Engineer: A histidine catches my eye on this target, an ANTAR domain-containing protein from Actinomycetes. It sits on a helix, with alanines, leucines and a glycine for company. Before we number anything, here are the two chains.
Target sequence: MIRTGRFRVPGDRGESDPMQSADPTSSHQLAVRMAELARGIAAPRSLGDVLADVTTAAVELIPGADFAGVLLVKRGGEFESVADTDSLVARLDQLQHDFGEGPCAQAALAETIVRSDDMRDESRWPRYAPAAVQHGVLSSLSFKLYTADRTAGALNLFGLRTGAWDAEAETTGSVLAAHAAAAILAARHGEQLQSALSTRDRIGQAKGIIMERYGVDELRAFDLLRMLSQESQVKLVDIAQRVVDTRGDG
Starting binder sequence: HNSDVEELLKRLYREFAKKLAKLLNKLVKILQSNKSSEEKIKLIQKVQQSLNKLSKEFDEKADEILEQ

A model of the two together, with the target as the first chain:
């Protein structure tokens, strides 16, 4: 009845089997990496850096994943490969785009997880799959990224061997995909905040011009802008822009 | 006035980020549970759906603040 996950018997060589004692639990490593990623969401970091942490974690924590990347489908249908762990990922993304088939579009449009255990035997992508095999890729696992603006995206894992994926790979990849989606949302709302603050700098400039021009304090300058906004039915920021744009005319 | 709206927007983003982090921490708990992989994946998908709802709430509240 001896079913063991161990391949090596303590040997003639007198050395310990390095495979026997090397791994801490991947669940613990994943939990540590997820806690780090969650804290990173709250800090000012570039989206690229956060996504690179995710794809790096995928390769580190999912044994079958040899390469990883994030594919974003931008407005207008253009693809952007980001956070690639290897230049091959961008080439694979381009092949999928060129052929109009492959796991990324399928994950983004129809299925949450798109899995191929053997690309040599993959009928869903009759042009992409053979091309991927020619580049040495024998398996793939892709996860849909839920984004607020309906821009489709996917976390893509690529394996150099068949049979690379198991249920734990799907679970771990799903968690990493959720973190990637969160990072994308956080970055977009951070950009939204920065855009709004830039708009408010414009309002501040307009207040300063009014304060100097009419000899009023900040509160009265703001009240004037608000009155003009209400009377003209124009947003406050647009009134402020007009004031700033006409500064040189006086 | 200008500094008040800026403060409200910054607080809104901080609250969004805090709620986002809480949703992501649920992922750790899901991974560490004794549920099946299929059940875990369904729960993880619900977390992603909650992220989208949180994003919509942020948009709505940001619009309200900017209309002041």
């Amino acid at each position: 009845m001896i079913r063991t996950g161990r391949f090596r018997v303590p040997g003639d060589r007198g050395e310990s089997d390095p495979m026997q004692s090397a791994d801490p639990t991947s669940s613990h490593q994943l939990a540590v990496r997820m806690a780090e990623l969650a804290r990173g969401i709250a800090a000012p970091r570039s989206l690229g850096d956060v996504l690179a942490d995710v794809t790096t974690a995928a390769v580190e924590l999912i044994p079958g994943a040899d390469f990883a990347g994030v594919l974003l489908v931008k407005r207008g249908g253009e693809f952007e490969s980001v956070a690639d762990t290897d230049s091959l990922v961008a080439r694979l993304d381009q092949l999928q785009h060129d052929f109009g088939e492959g796991p990324c579009a399928q994950a983004a449009l129809a299925e949450t997880i798109v899995r191929s255990d053997d690309m040599r035997d993959e009928s869903r992508w009759p042009r992409y799959a053979p091309a991927a095999v020619q580049h040495g890729v024998l398996s793939s696992l892709s996860f849909k990224l839920y984004t607020a603006d309906r821009t489709a995206g996917a976390l893509n894992l690529f394996g150099l061997r068949t049979g690379a994926w198991d249920a734990e790979a799907e679970t771990t990849g799903s968690v990493l995909a959720a973190h990637a989606a969160a990072a994308i949302l956080a970055a977009r709302h951070g950009e939204q905040l920065q855009s709004a603050l830039s708009t408010r700098d414009r309002i501040g400039q307009a207040k300063g011009i009014i304060m100097e021009r009419y000899g009023v304090d900040e509160l009265r300058a703001f009240d004037l802008l608000r009155m003009l906004s209400q009377e003209s039915q124009v947003k406050l920021v647009d009134i402020a822009q007009r004031v700033v744009d006409t500064r040189g005319d006086g | 006035h200008n500094s008040d709206v800026e403060e409200l927007l910054k607080r809104l983003y901080r609250e969004f980020a805090k709620k986002l982090a809480k949703l992501l921490n649920k992922l750790v708990k899901i991974l560490q549970s004794n549920k099946s992989s299929e059940e875990k994946i369904k729960l993880i998908q619900k977390v992603q759906q909650s992220l989208n709802k949180l994003s919509k709430e942020f948009d709505e509240k940001a619009d309200e603040i900017l209309e002041q």

Analyst: Everything we say about structure or binding here is computed, not measured. That histidine is the target's His189. The binder is a 68-residue pair of helices, and it meets His189 from both: Tyr13 and Phe16 on helix 1, Ser55 and Phe58 on helix 2. Further along, Leu24, Leu27 and Leu31 of helix 1 and Ile41 and Ile44 of helix 2 lie against a mostly nonpolar stretch of the target that includes Ala38, Val175, Ala178 and Ala182. Near the helix 1 start, Asn2 and Val5 meet the target's Arg200.

Engineer: The first trial puts aspartate in place of Ile41 and asparagine in place of Ile44, both on helix 2. Does this variant lose affinity for the target?

Analyst: Yes, a large loss of affinity is predicted, so the parent sequence stays as it is. Ile41 lies against the target's Ile113, Glu170 and Thr171; Asp41 keeps only Thr171, now with a hydrogen bond. Ile44 covers Ser174 and Val175, while Asn44 hydrogen-bonds to the backbone of Ser174 and still touches Val175. The likely reason is that new polar contacts don't repay the nonpolar surface given up. The two swaps can't be separated.

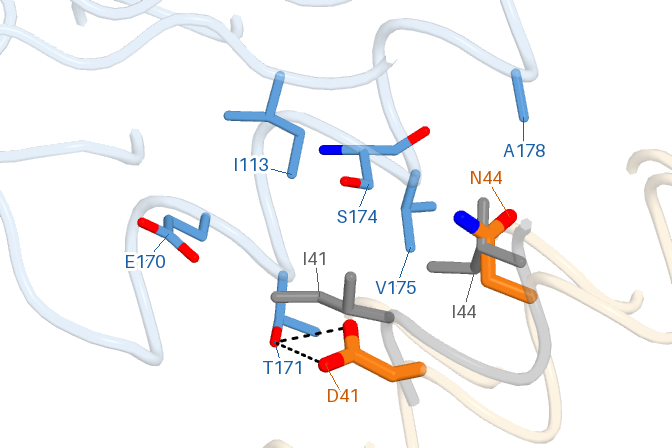
Aspartate in place of Ile41 and asparagine in place of Ile44, with old side chains gray, new ones orange and target residues blue, including Ile113, Thr171 and Val175. In every panel, a dashed line is a polar contact in that particular model; a bond that most other predictions lack is treated as absent in the text.

Engineer: Next, on helix 1, histidine in place of Leu24 and glutamate in place of Gln32. Does the pair strengthen binding?

Analyst: No, binding is predicted to get weaker, and the parent sequence is kept. Leu24 nestles against the target's Ala38, His179 and Ala182; His24 loses Ala182. Gln32 only grazes Ala31, and Glu32 finds no lasting partner. Nearby, Leu27 also lets go of His179. Reduced nonpolar contact may explain the drop, though which swap matters more is open.

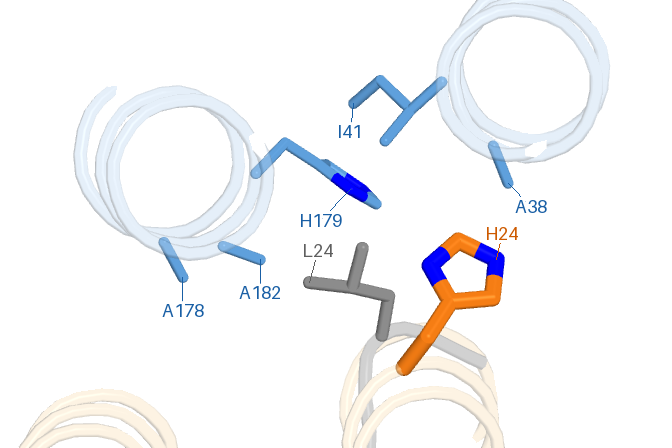
Histidine in place of Leu24, near the target's Ala38, His179 and Ala182.

Engineer: Now tryptophan in place of Tyr13 on helix 1, with tyrosine in place of Lys40 on helix 2. Would you expect that to loosen the binder's hold?

Analyst: Yes, the predicted hold loosens by a large margin, and neither swap is carried forward. Tyr13 hydrogen-bonds to the backbone of the target's Ala186 and rests on His189, Gly190 and Leu193. Lys40 lies along Thr171. With both changed, the model can't place either new side chain reliably, so there are no new contacts to read. Tryptophan's extra bulk may fit poorly where tyrosine sits, but that is a guess, and Tyr40 may share the blame.

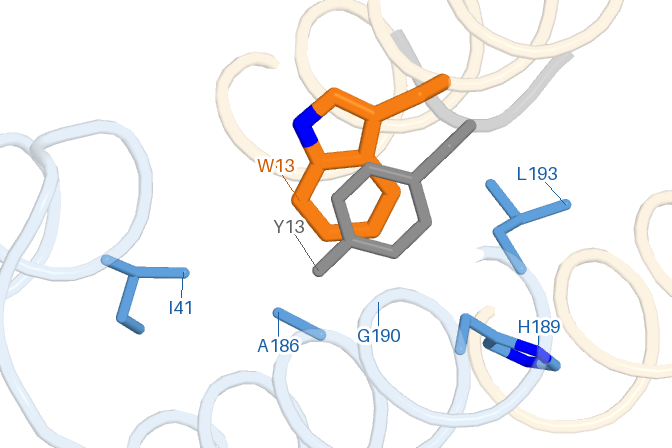
Tryptophan in place of Tyr13, near the target's Ala186, His189, Gly190 and Leu193.

Engineer: Then leucine in place of Gln32 on helix 1 and phenylalanine in place of Ala62 on helix 2. What's that likely to do to binding?

Analyst: Likely enhance it, the predictions say, so both swaps join the parent sequence. Gln32 has only slight contact with the target's Ala31; Leu32 settles against it. Ala62 has no steady partner, whereas Phe62 covers Gln192, Leu193 and Ala196. Lys56 also gains a salt bridge with Asp149. Added nonpolar contact is a reasonable explanation, shared between the two swaps.

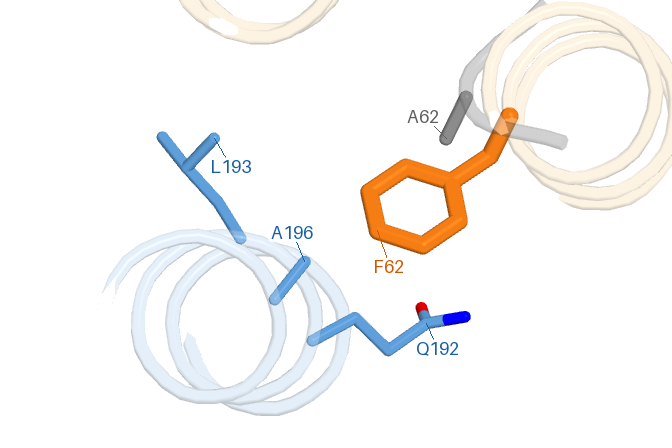
Phenylalanine in place of Ala62, near the target's Gln192, Leu193 and Ala196.

Engineer: Histidine returns in place of Leu24, this time with leucine in place of Ile44. How does this variant bind compared with the parent sequence?

Analyst: It is predicted to bind about as the parent does, so nothing changes hands. His24 again gives up Ala182, but here it touches the target's Met34 and hydrogen-bonds to its backbone. Leu44 keeps Ser174 and Val175, as expected from one nonpolar side chain of similar size replacing another. Histidine at 24 therefore isn't reliably harmful; its partners and pose seem to matter.

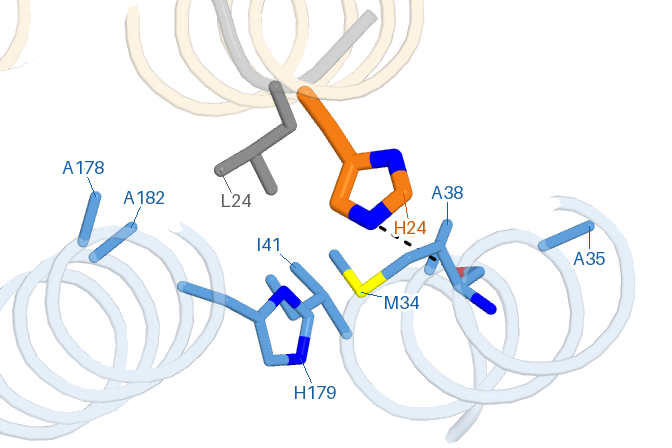
Histidine in place of Leu24, near the target's Met34, Ala38, His179 and Ala182.

Engineer: Arginine in place of Asn2, near the start of helix 1, and methionine in place of Phe58 on helix 2. Which direction does affinity move?

Analyst: Nowhere, by prediction; the parent sequence stands. Asn2 only brushes the target's Arg200. Arg2 instead comes near Lys207, and two positive charges should repel, so no benefit is expected there. Met58 still rests on His189, as Phe58 does.

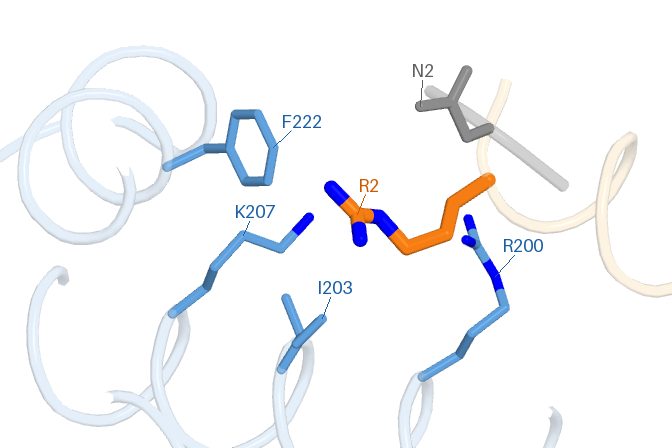
Arginine in place of Asn2, near the target's Arg200 and Lys207.

Engineer: Two more on helix 1: isoleucine in place of Phe16 and tyrosine in place of Leu31. Does this variant lose affinity?

Analyst: No, affinity is predicted to hold about level, and the parent sequence remains. Phe16 covers the target's Leu185, Ala186 and His189; Ile16 has only a light touch on His189. Tyr31, in contrast, reaches Ser27, Leu30, Glu168 and Thr171, with a hydrogen bond to Glu168. Gains at 31 may offset losses at 16, but Tyr13 also loses its hydrogen bond to Ala186, so the balance is uncertain.

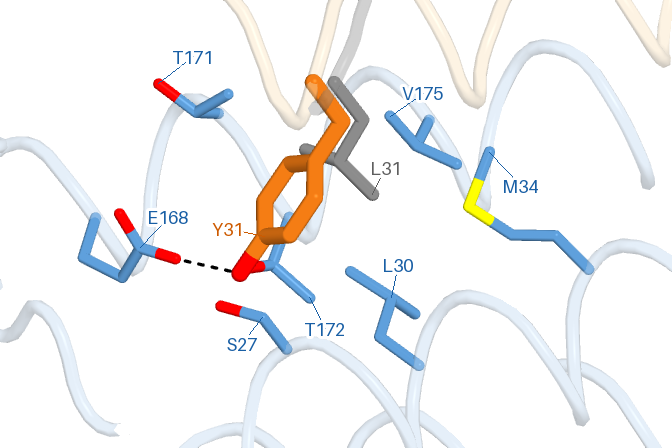
Tyrosine in place of Leu31, near the target's Ser27, Leu30, Glu168 and Thr171.

Engineer: Glutamate in place of Lys10 and isoleucine in place of Leu27, both on helix 1. Does that strengthen binding?

Analyst: No, predicted binding stays about the same, and neither swap is kept. Lys10 lies against the target's Leu197, and Glu10 shifts to Leu193. Leu27 touches Val175, Ala178 and His179; Ile27 keeps only Val175. The contacts alone don't say why that narrowing costs so little.

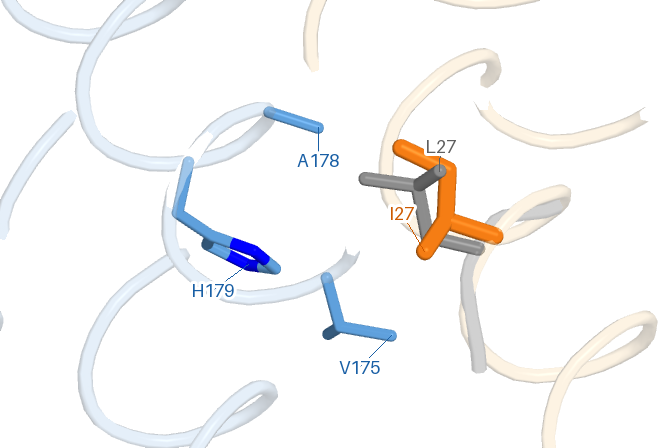
Isoleucine in place of Leu27, near the target's Val175, Ala178 and His179.

Engineer: On helix 2, leucine in place of Ile41 and asparagine in place of Gln48. Would you expect this to loosen the hold?

Analyst: No, the hold is predicted to tighten, and both swaps enter the parent sequence beside Leu32 and Phe62. The direct contacts look thinner, though: Leu41 keeps Thr171 but leaves Ile113 and Glu170, and Asn48 keeps Tyr146 but leaves Ala178. Elsewhere, Val28 gains the target's Met34 and Leu31 gains Thr171 and Thr172, while Ser37, Gln45 and Leu51 each lose a contact. A small resettling of the helices may be what helps, but the contacts don't settle it.

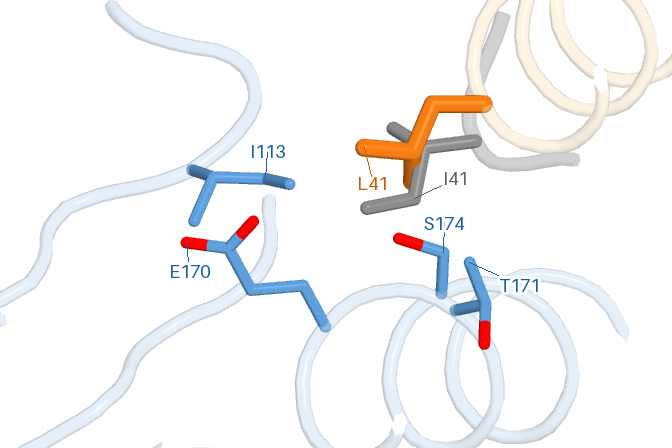
Leucine in place of Ile41, near the target's Ile113, Glu170, Thr171 and Ser174.

Engineer: Isoleucine in place of Val5 on helix 1 and leucine in place of Gln49 on helix 2. What's that likely to do to binding?

Analyst: Likely nothing, by prediction, so the parent sequence is unchanged. Ile5 lies against the target's Arg200 just as Val5 does, and position 49 has no steady contact before or after. Similar side chains making the same contacts would fit an even result.

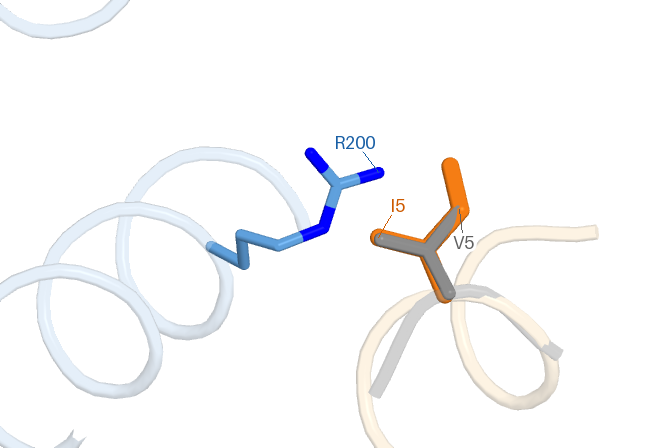
Isoleucine in place of Val5, near the target's Arg200.

Engineer: Glutamate in place of Lys10 again, now with glutamate in place of Gln45 on helix 2. How does this variant bind compared with the parent sequence?

Analyst: Its predicted binding is about the same, and neither swap is retained. Glu10 touches Leu193 as well as Leu197. Glu45 keeps both the hydrogen bond to the target's Tyr146 and the contact with its side, so the main interaction survives the change in charge.

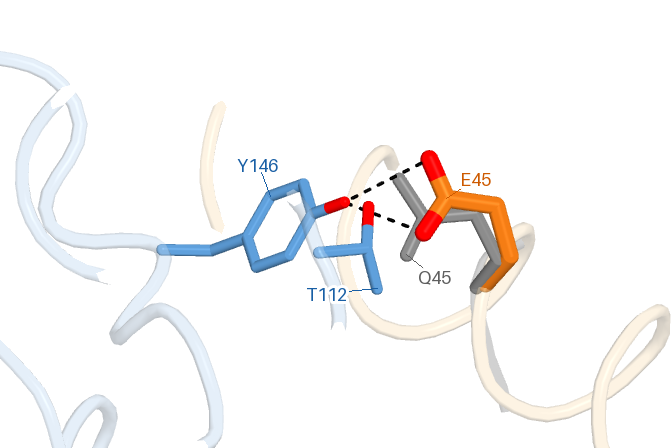
Glutamate in place of Gln45, near the target's Thr112 and Tyr146.

Engineer: Leucine in place of Ala21 and serine in place of Leu27, both on helix 1. Which direction does affinity move?

Analyst: It is predicted to stay put, and the parent sequence with it. Ala21 has no steady partner, while Leu21 meets the target's Ala38. Ser27 keeps Val175 but loses Ala178 and His179. The new leucine may make up for the smaller, polar serine, though Leu24 shifts too, leaving Ala38 and Ile41 of the target for Ala178.

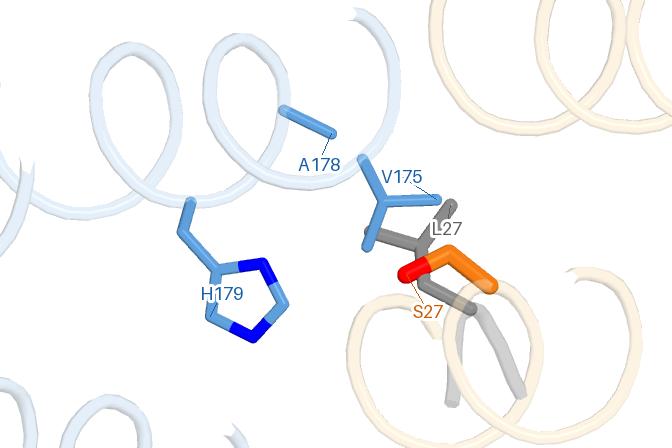
Serine in place of Leu27, near the target's Val175, Ala178 and His179.

Engineer: Isoleucine in place of Ala17 on helix 1 and threonine in place of Ser37 on helix 2. Does this variant lose affinity?

Analyst: No, affinity is predicted to be preserved, with no change to the parent sequence. Ile17 gains the target's Ala42 and Ala186, and Thr37 firms up a glancing contact with Ala167. Against that, Phe16 loses Ala186 and Leu27 loses His179, so gains and losses may roughly cancel.

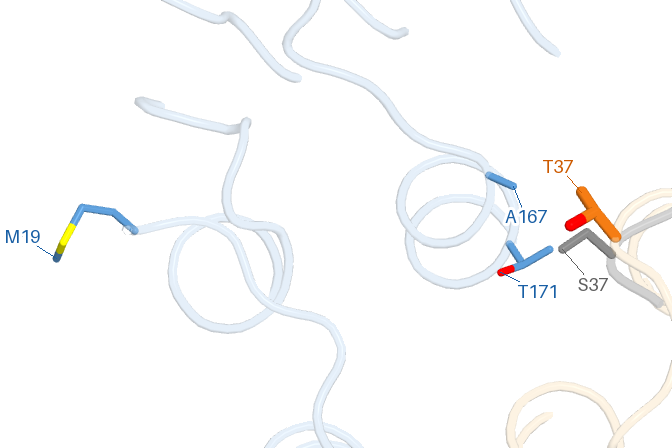
Threonine in place of Ser37, near the target's Ala167 and Thr171.

Engineer: Asparagine in place of Leu24 on helix 1 and glycine in place of Phe58 on helix 2. Does the pair strengthen binding?

Analyst: No, binding is predicted to weaken, and the parent sequence is kept. Leu24 touches the target's Ala38, Ile41, His179 and Ala182; Asn24 keeps Ala38 and hydrogen-bonds to His179. Gly58, with no side chain, barely meets His189. Lost nonpolar surface is the likely cause, but the swaps come together and the shares are unknown.

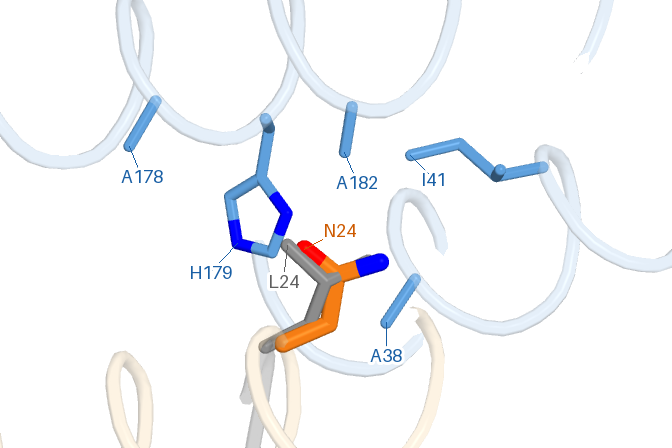
Asparagine in place of Leu24, near the target's Ala38, Ile41, His179 and Ala182.

Engineer: Glycine in place of Asn34, in the loop between the helices, and glutamate in place of Gln45 once more. Would you expect that to loosen the hold?

Analyst: No, the predicted hold is about unchanged, and neither swap is adopted. Position 34 touches nothing steadily in either form, and Glu45 again keeps its hydrogen bond to Tyr146.

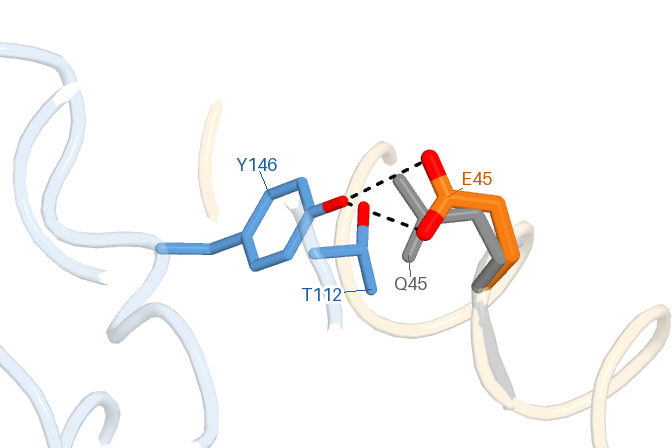
Glutamate in place of Gln45, near the target's Thr112 and Tyr146.

Engineer: Which sequence stands at the end?

Analyst: The one with leucine at 32, phenylalanine at 62, leucine at 41 and asparagine at 48, predicted to bind better than the starting design.
Final binder sequence: HNSDVEELLKRLYREFAKKLAKLLNKLVKILLSNKSSEEKLKLIQKVNQSLNKLSKEFDEKFDEILEQ

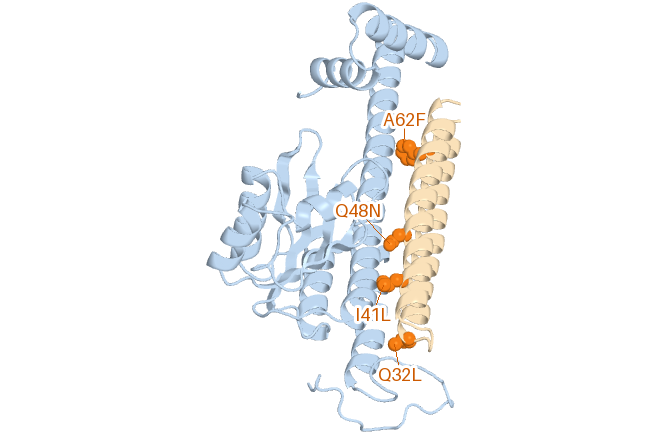
The whole final complex, target pale blue and binder pale orange, with the side chains that differ from the start as orange spheres.

Engineer: So what does this target want from a binder?

Analyst: The predictions favor a nonpolar face along both helices. On helix 1, that means leucine at 24, 31 and 32; on helix 2, leucine or isoleucine at 41 and 44, and phenylalanine at 62. Keep Tyr13 for Ala186 and His189, and a sizeable nonpolar side chain at 58, where phenylalanine and methionine both serve. At 45, glutamine or glutamate can hold Tyr146.

Some places are forgiving. Lys10 can become glutamate, and Leu27 tolerates isoleucine or serine in the pairings tried. What to avoid is polar side chains at 41 and 44 together, and asparagine at 24 combined with glycine at 58. Histidine at 24 is doubtful rather than ruled out, and tryptophan at 13 is risky, though it is tried only alongside Tyr40. Since every trial pairs two swaps, these are leanings, not verdicts on single residues.